Side-chain changes in a minibinder for kin-16

The target, receptor-like tyrosine-protein kinase kin-16 from Nylanderia fulva (possibly a single domain of it): MSSKLEDKGKPIPVRWMAPEALEDGIYTSKSDVWAFGVLMWEITSLGKRPYPEIIDDGKIMEHVCAGNILSKPSHCPEELYNLMTTCWNEAENRPNFMICLENIISLRDKIEDDDTILHLFPAQPPKKSAYLQMADLD

The starting design, a 91-residue minibinder: QTEEERRRERQERQQAIFEAGERALRRLLRRIRELLEDEDEDDEEEEEALVAALQLIQLILIFEIAEKFVELEEEDEEEERRRRRRRRRRR

This is the structural model for those sequences.
Amino acid sequence: MSSKLEDKGKPIPVRWMAPEALEDGIYTSKSDVWAFGVLMWEITSLGKRPYPEIIDDGKIMEHVCAGNILSKPSHCPEELYNLMTTCWNEAENRPNFMICLENIISLRDKIEDDDTILHLFPAQPPKKSAYLQMADLD
Amino acid sequence: QTEEERRRERQERQQAIFEAGERALRRLLRRIRELLEDEDEDDEEEEEALVAALQLIQLILIFEIAEKFVELEEEDEEEERRRRRRRRRRR
């Protein structure tokens, strides 16, 4: 599968673009929030390509602009999927990144307090920088 | 520096965050697949614990990516404030 889009002048691949970016070339912090929602979906789908039923990249704009959104991945917590769907609202109704971060922190804290998780991480989970190094994030 | 140049630079930094996130996801996915293949297929409690650990790791990665976007927005706001101060001092 090709990992590269041949879209010139676009800041991110077509499958991560908000409807207003696809239709009108409008790139704002709110269109970034849409793309972040797609990234969360990708991570929780264990790397599935967004909209896997649509093979032709050229048909993504029509699909997304018709209001279709990504389905909930298996094993994705309901609360995390709910956050994703708010990222895919109309631009004015999308959360900003601080709100996204607050929701993610709340969910992480609930899961870290689960006894099942404590058996795997008896002291505490690694710090964020360690995960960035393991995940190759700057 | 023009406003168009600043927007292009922000877009390039944002694109770099998404590209780094995608690379990190693929590396993490490969490592998780290796862990799941090594598990004892008969042990339901071990499988449940591995799924829960996967969920936690996914959330930690998502948190770190969200932090990068928050940092990007804060840096843009600081740069805008510095630009306004320098414009006023040069008068």

The site was mostly helical. It included a hydrophobic stretch running from the target's Phe36 to Leu46 and another around Phe97, Leu101 and Ile104, with Tyr131 and Leu132 also taking part. The binder met it with two helices. All structures here were predicted, and the binding outcomes were computed from them, not measured. Each variant carried one substitution in the binder and was compared with the working design, the best up to that point.

1. With leucine 61 to phenylalanine, predicted binding was reduced. The leucine, on the second helix, had rested against the target's Ile43, whereas the ring met Tyr131. Although the binder's Val51 picked up the target's His75, the aliphatic side chain apparently fitted better.

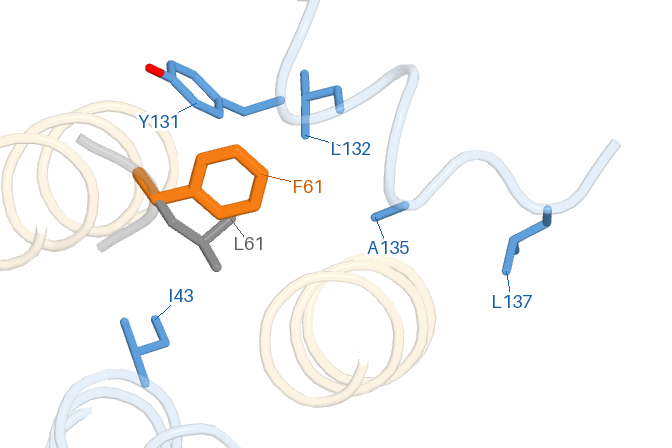
Leucine 61 to phenylalanine near the target's Ile43 and Tyr131, with the old side chain gray, the new one orange and target residues blue. Dashes in these pictures mark polar contacts in a single prediction; some don't hold up in repeat predictions, and the text doesn't count them.

2. Isoleucine 65 to leucine was predicted to be tolerated. Firm second-helix contacts with the target's Phe36 and Leu39 gave way to glancing ones with Phe36 and Ile43. The binder's Leu61 also left Ile43, but its Ala66 reached the target's Leu101, perhaps compensating.

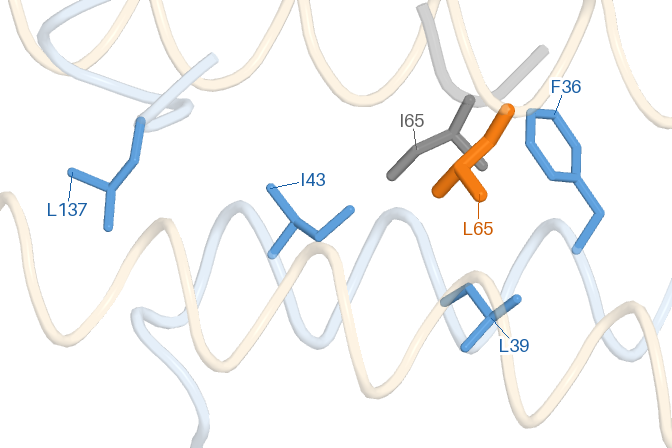
Isoleucine 65 to leucine, with the target's Phe36, Leu39 and Ile43.

3. Alanine 24 to serine left predicted binding unchanged. This first-helix position lost its contact with the target's Ala135, while the binder's Ala66 and Val70 gained Leu101 on the target. The alanine's contact seemed dispensable.

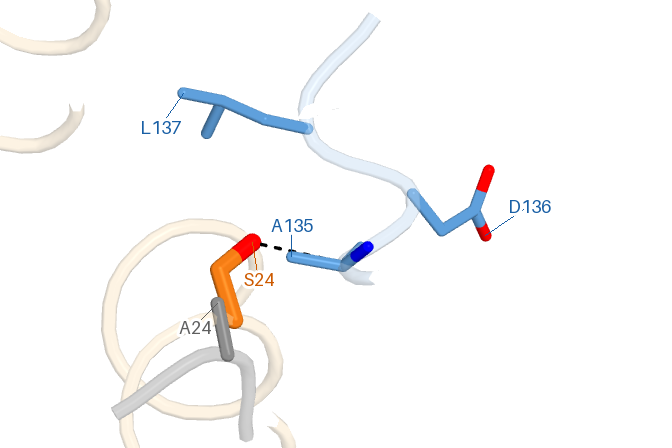
Alanine 24 to serine beside the target's Ala135, Asp136 and Leu137.

4. Predicted affinity fell sharply with phenylalanine 69 to aspartate. The second-helix ring had lain against the target's Phe36 and Phe97, and the variant could not be placed reliably. A short, charged side chain was probably a poor partner for this aromatic surface.

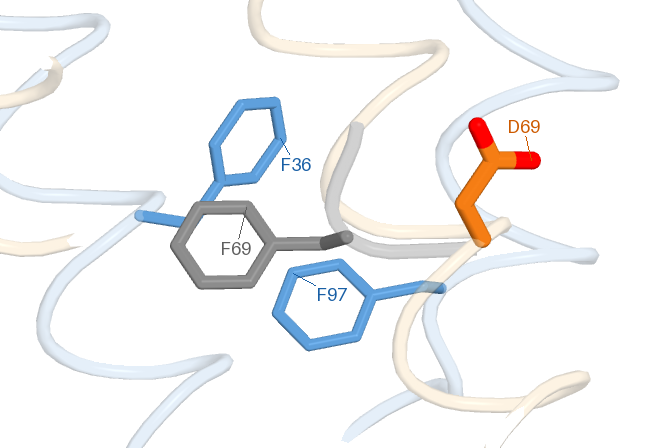
Phenylalanine 69 to aspartate, overlaid on the working design's pose, with the target's Phe36 and Phe97.

5. Glutamate 64 to phenylalanine was predicted to be severely damaging. The glutamate, on the second helix, had touched the target's Lys128 and Leu132. No dependable binding arrangement emerged, so the cause was uncertain: the ring may have crowded the interface, or the charge near Lys128 may have mattered.

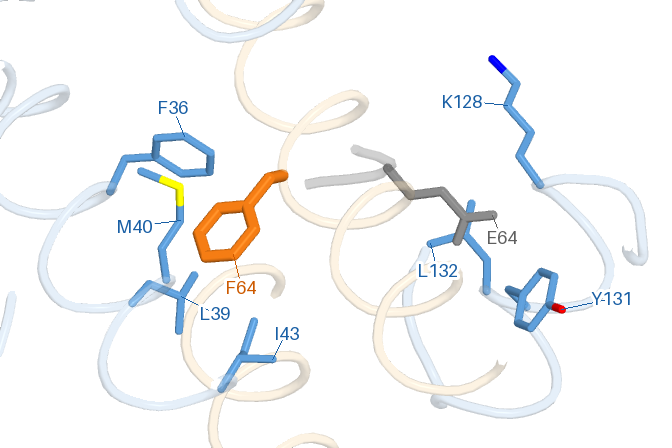
Glutamate 64 to phenylalanine, overlaid on the working design's pose, with target residues including Lys128, Tyr131 and Leu132.

6. For alanine 24 to tyrosine, predicted binding was weaker. The tyrosine found no lasting partner, though the binder's Arg31 reached the target's Met134. Serine had given up the same contact with the target's Ala135 at no apparent cost, so bulk was the likelier problem.

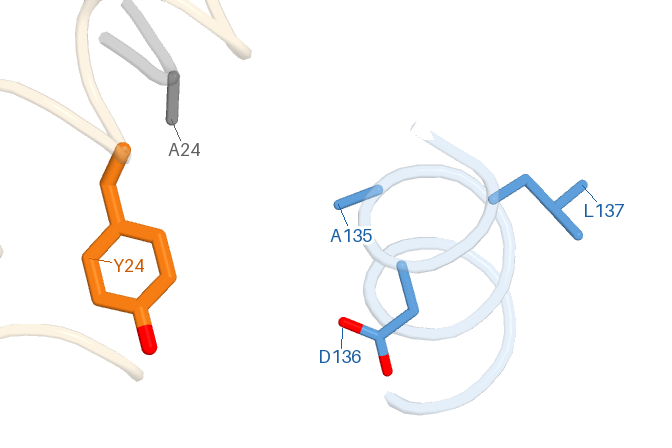
Alanine 24 to tyrosine beside the target's Ala135, Asp136 and Leu137.

7. Isoleucine 62 to threonine greatly reduced predicted binding. The second-helix isoleucine had nestled among the target's Phe36, Met40, Ile43 and Ile104, and the variant's position on the target was unresolved. Threonine kept the branched shape but was smaller and polar, probably ill suited to this greasy pocket.

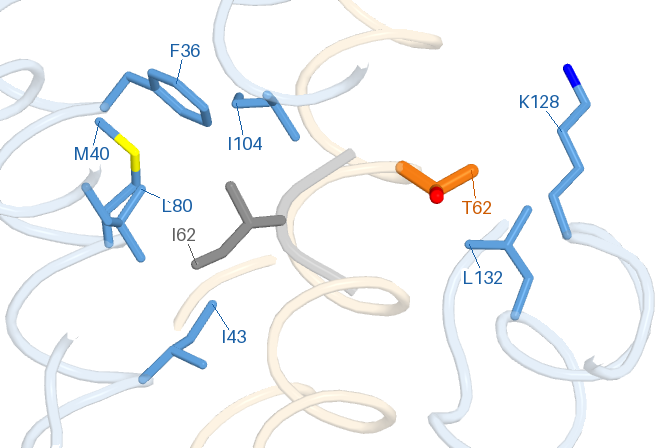
Isoleucine 62 to threonine, overlaid on the working design's pose, with target residues including Phe36, Met40, Ile43 and Ile104.

8. Predicted affinity rose greatly with leucine 54 to isoleucine. This second-helix position lost its contact with the target's Leu46, and the binder's Phe18 left Leu39, while its Ala66 gained Leu101. These contacts did not explain so large a gain. The variant became the working design.

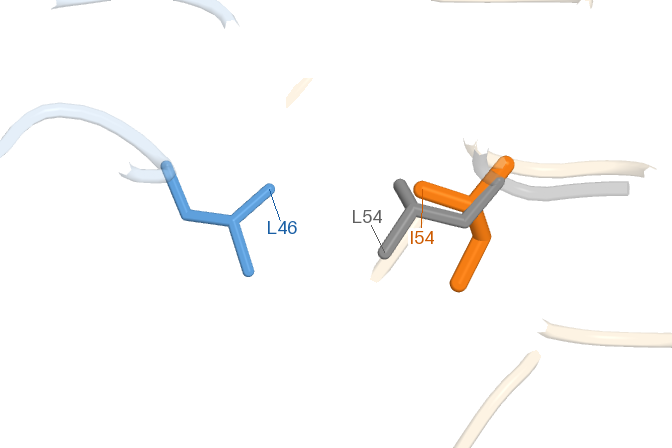
Leucine 54 to isoleucine near the target's Leu46.

9. Phenylalanine 69 to threonine made predicted binding much weaker. Like aspartate, threonine replaced the ring that met the target's Phe36 and Phe97 and yielded no trustworthy complex. Since it was neutral, the loss of a large hydrophobic side chain explained both results better than charge did.

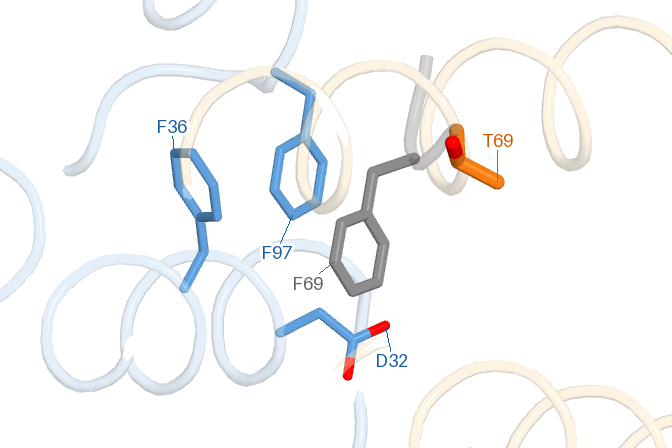
Phenylalanine 69 to threonine, overlaid on the working design's pose, with the target's Asp32, Phe36 and Phe97.

10. After glutamine 15 to histidine, predicted binding was essentially unchanged. On the first helix, glutamine had only brushed the target's loop residues Lys10 and Pro11, while histidine settled against Lys10 and Ile12. The firmer contact brought no clear benefit.

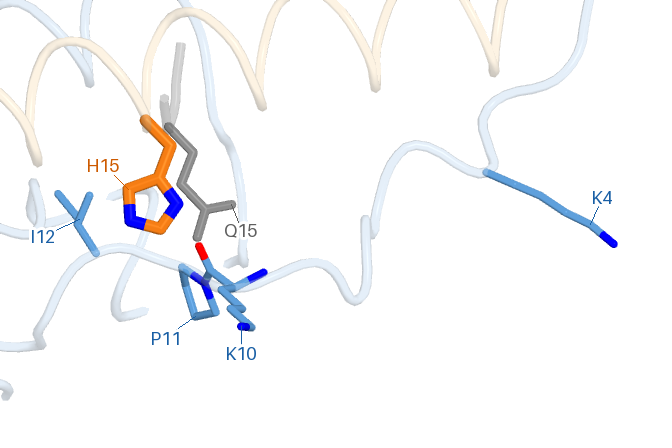
Glutamine 15 to histidine, with the target's Lys10, Pro11 and Ile12.

11. Glutamate 48 to lysine was predicted to be tolerated. A faint second-helix contact with the target's Thr116 disappeared, as did one between the binder's Glu22 and the target's Leu39. Position 48 was probably too peripheral for its charge to matter.

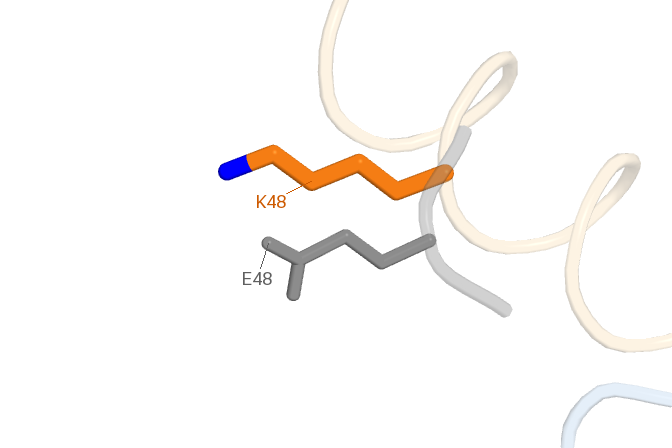
Glutamate 48 to lysine, with no target residue close enough to be drawn.

12. Leucine 25 to asparagine improved predicted binding. The first-helix leucine had leaned on the target's Glu42 and Ile43, and asparagine kept only Ile43. A polar amide may have suited the neighborhood of the acidic Glu42, though no new hydrogen bond appeared. This substitution joined Ile54 in the working design.

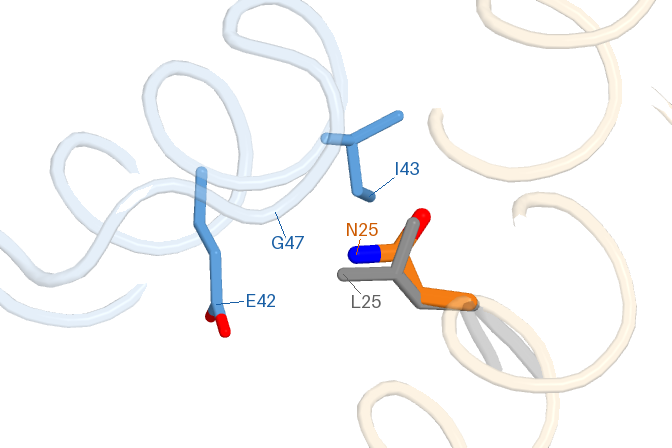
Leucine 25 to asparagine, with the target's Glu42, Ile43 and Gly47.

13. Alanine 66 to leucine was predicted to be damaging. The larger second-helix residue kept the target's Phe36 and Leu101 and added Phe97, Cys100 and Ile104, which the binder's Phe63 also reached. However, the binder's Arg10 lost its salt bridge to Asp32, its Leu56 left Glu112 and its Ile62 left Phe36. The added bulk may have wedged the surfaces apart.

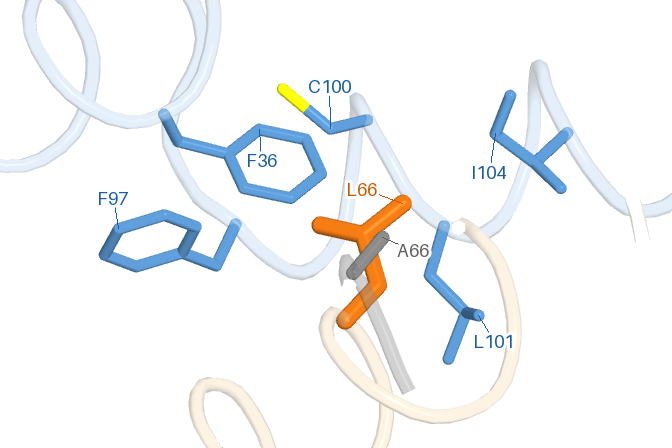
Alanine 66 to leucine among the target's Phe36, Phe97, Cys100, Leu101 and Ile104.

14. Predicted affinity fell with glutamate 67 to arginine. The second-helix contact with the target's Leu101 loosened, and the binder's Phe69 came away from the target's Phe36. A positive charge near the target's Lys128 may also have been unfavorable.

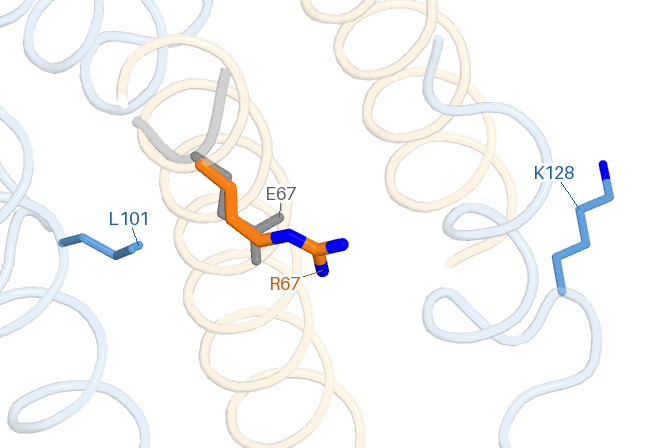
Glutamate 67 to arginine near the target's Leu101 and Lys128.

15. Glutamate 73 to serine gave weaker predicted binding. The glutamate, farther along the second helix, had lain against the target's Phe97, which serine only grazed. Even a charged residue can cover a ring with its methylene groups, and serine was probably too short.

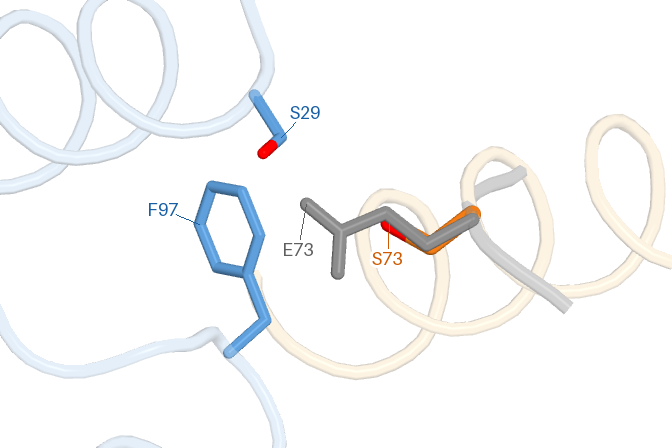
Glutamate 73 to serine, with the target's Ser29 and Phe97.

16. With glutamine 58 to methionine, predicted affinity fell steeply. The second-helix glutamine had hydrogen-bonded to the backbone of the target's Ile43. Methionine kept the side-chain contacts with Ile43 and Thr44 and added Leu46, but lacked that bond. The binder shifted, gaining contacts with the target's Tyr27 and Glu42 while its Leu61 left Ile43 and its Ile62 left Phe36. The amide had probably helped hold the helix in register.

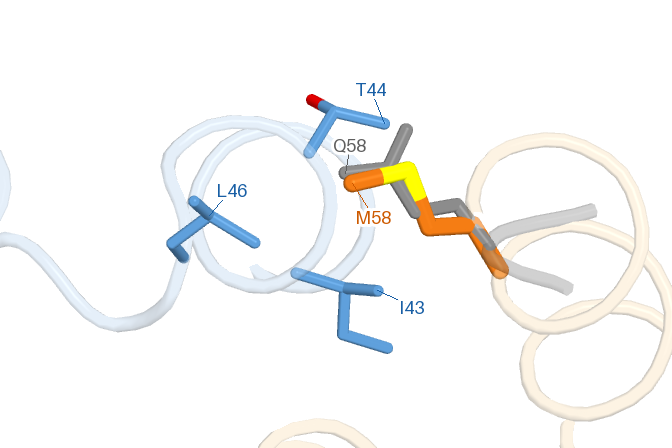
Glutamine 58 to methionine, with the target's Ile43, Thr44 and Leu46.

17. Predicted binding was reduced by isoleucine 60 to lysine. This second-helix position kept the target's Tyr131 and added Ala135, and the binder's Val51 reached His75. Yet the binder's Gln14, Leu56 and Phe69 lost the target's Asp32, Glu112 and Phe36, respectively. Lysine may have sat poorly near the target's positively charged Arg108 and Lys128.

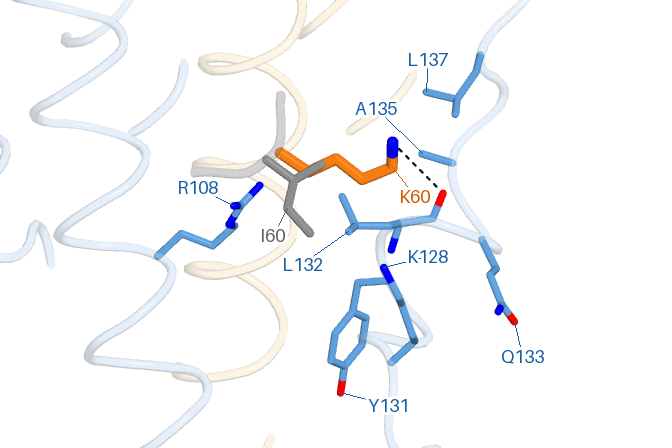
Isoleucine 60 to lysine, with target residues including Arg108, Lys128, Tyr131 and Ala135.

18. Glutamine 15 to phenylalanine was predicted to be highly damaging. The ring kept the target's Pro11 and added Lys10, but the binder moved, bringing its Gln11 to the target's Tyr27 and its Phe69 to Asp32. Histidine had been tolerated in an earlier working design, so this larger, nonpolar ring may have been harder to accommodate.

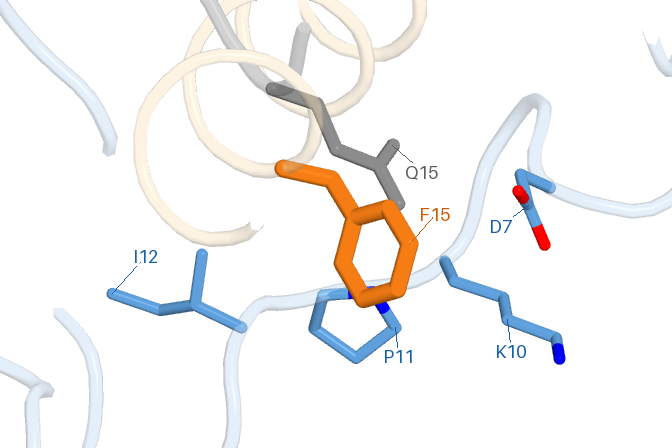
Glutamine 15 to phenylalanine, with the target's Lys10, Pro11 and Ile12.

19. Arginine 27 to glutamine left predicted binding about the same. A light first-helix touch on the target's Ala135 became contacts with Tyr131 and Met134. The binder's Arg31 also met Tyr131, and its Lys68 formed a salt bridge with the target's Asp138. These additions near the end of the target chain seemed to count for little.

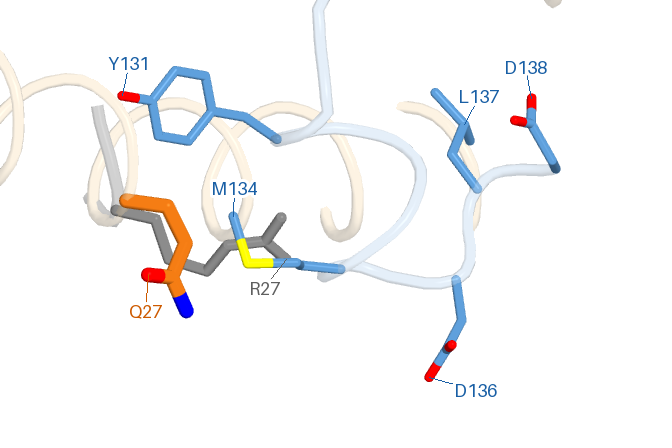
Arginine 27 to glutamine, with target residues including Tyr131, Met134 and Asp138.

The best design overall carried leucine 54 to isoleucine and leucine 25 to asparagine. Its modelled interface was confident, and its predicted binding was much stronger than that of the starting design.

Its sequence: QTEEERRRERQERQQAIFEAGERANRRLLRRIRELLEDEDEDDEEEEEALVAAIQLIQLILIFEIAEKFVELEEEDEEEERRRRRRRRRRR

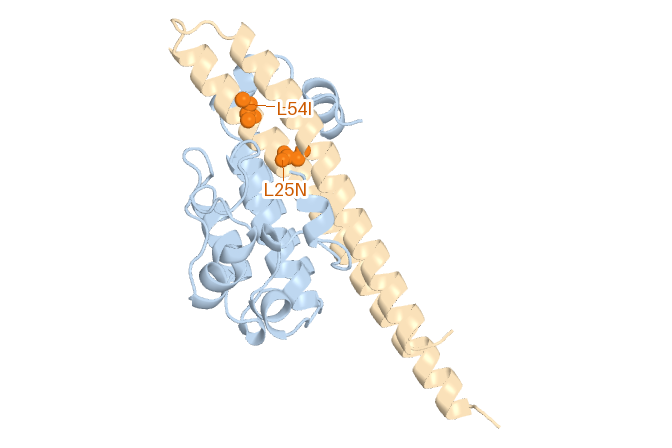
The final complex, with the target pale blue, the binder pale orange and side chains that differ from the start as orange spheres.

For this target, the predictions favored a binder anchored by its second helix. They called for hydrophobic Ile62 in the pocket around the target's Met40 and Ile104, a large ring at 69 against Phe36 and Phe97, and Gln58 bonded to the backbone of Ile43. Around those anchors, they preferred aliphatic residues at binder positions 60, 61 and 65, a small alanine at 66, and the existing glutamates at 64, 67 and 73. Isoleucine at 54 and asparagine at 25 both outperformed leucine in the models, for reasons the contacts did not settle.

The changes to avoid, by these predictions, were small polar residues at 62 or 69, positive charges at 60 or 67, and the bulkier replacements tried at 15, 24, 61, 64 and 66. Extra contacts were no assurance of stronger predicted binding, especially when they came with a shifted binder or a loosened hold on the target's Phe36.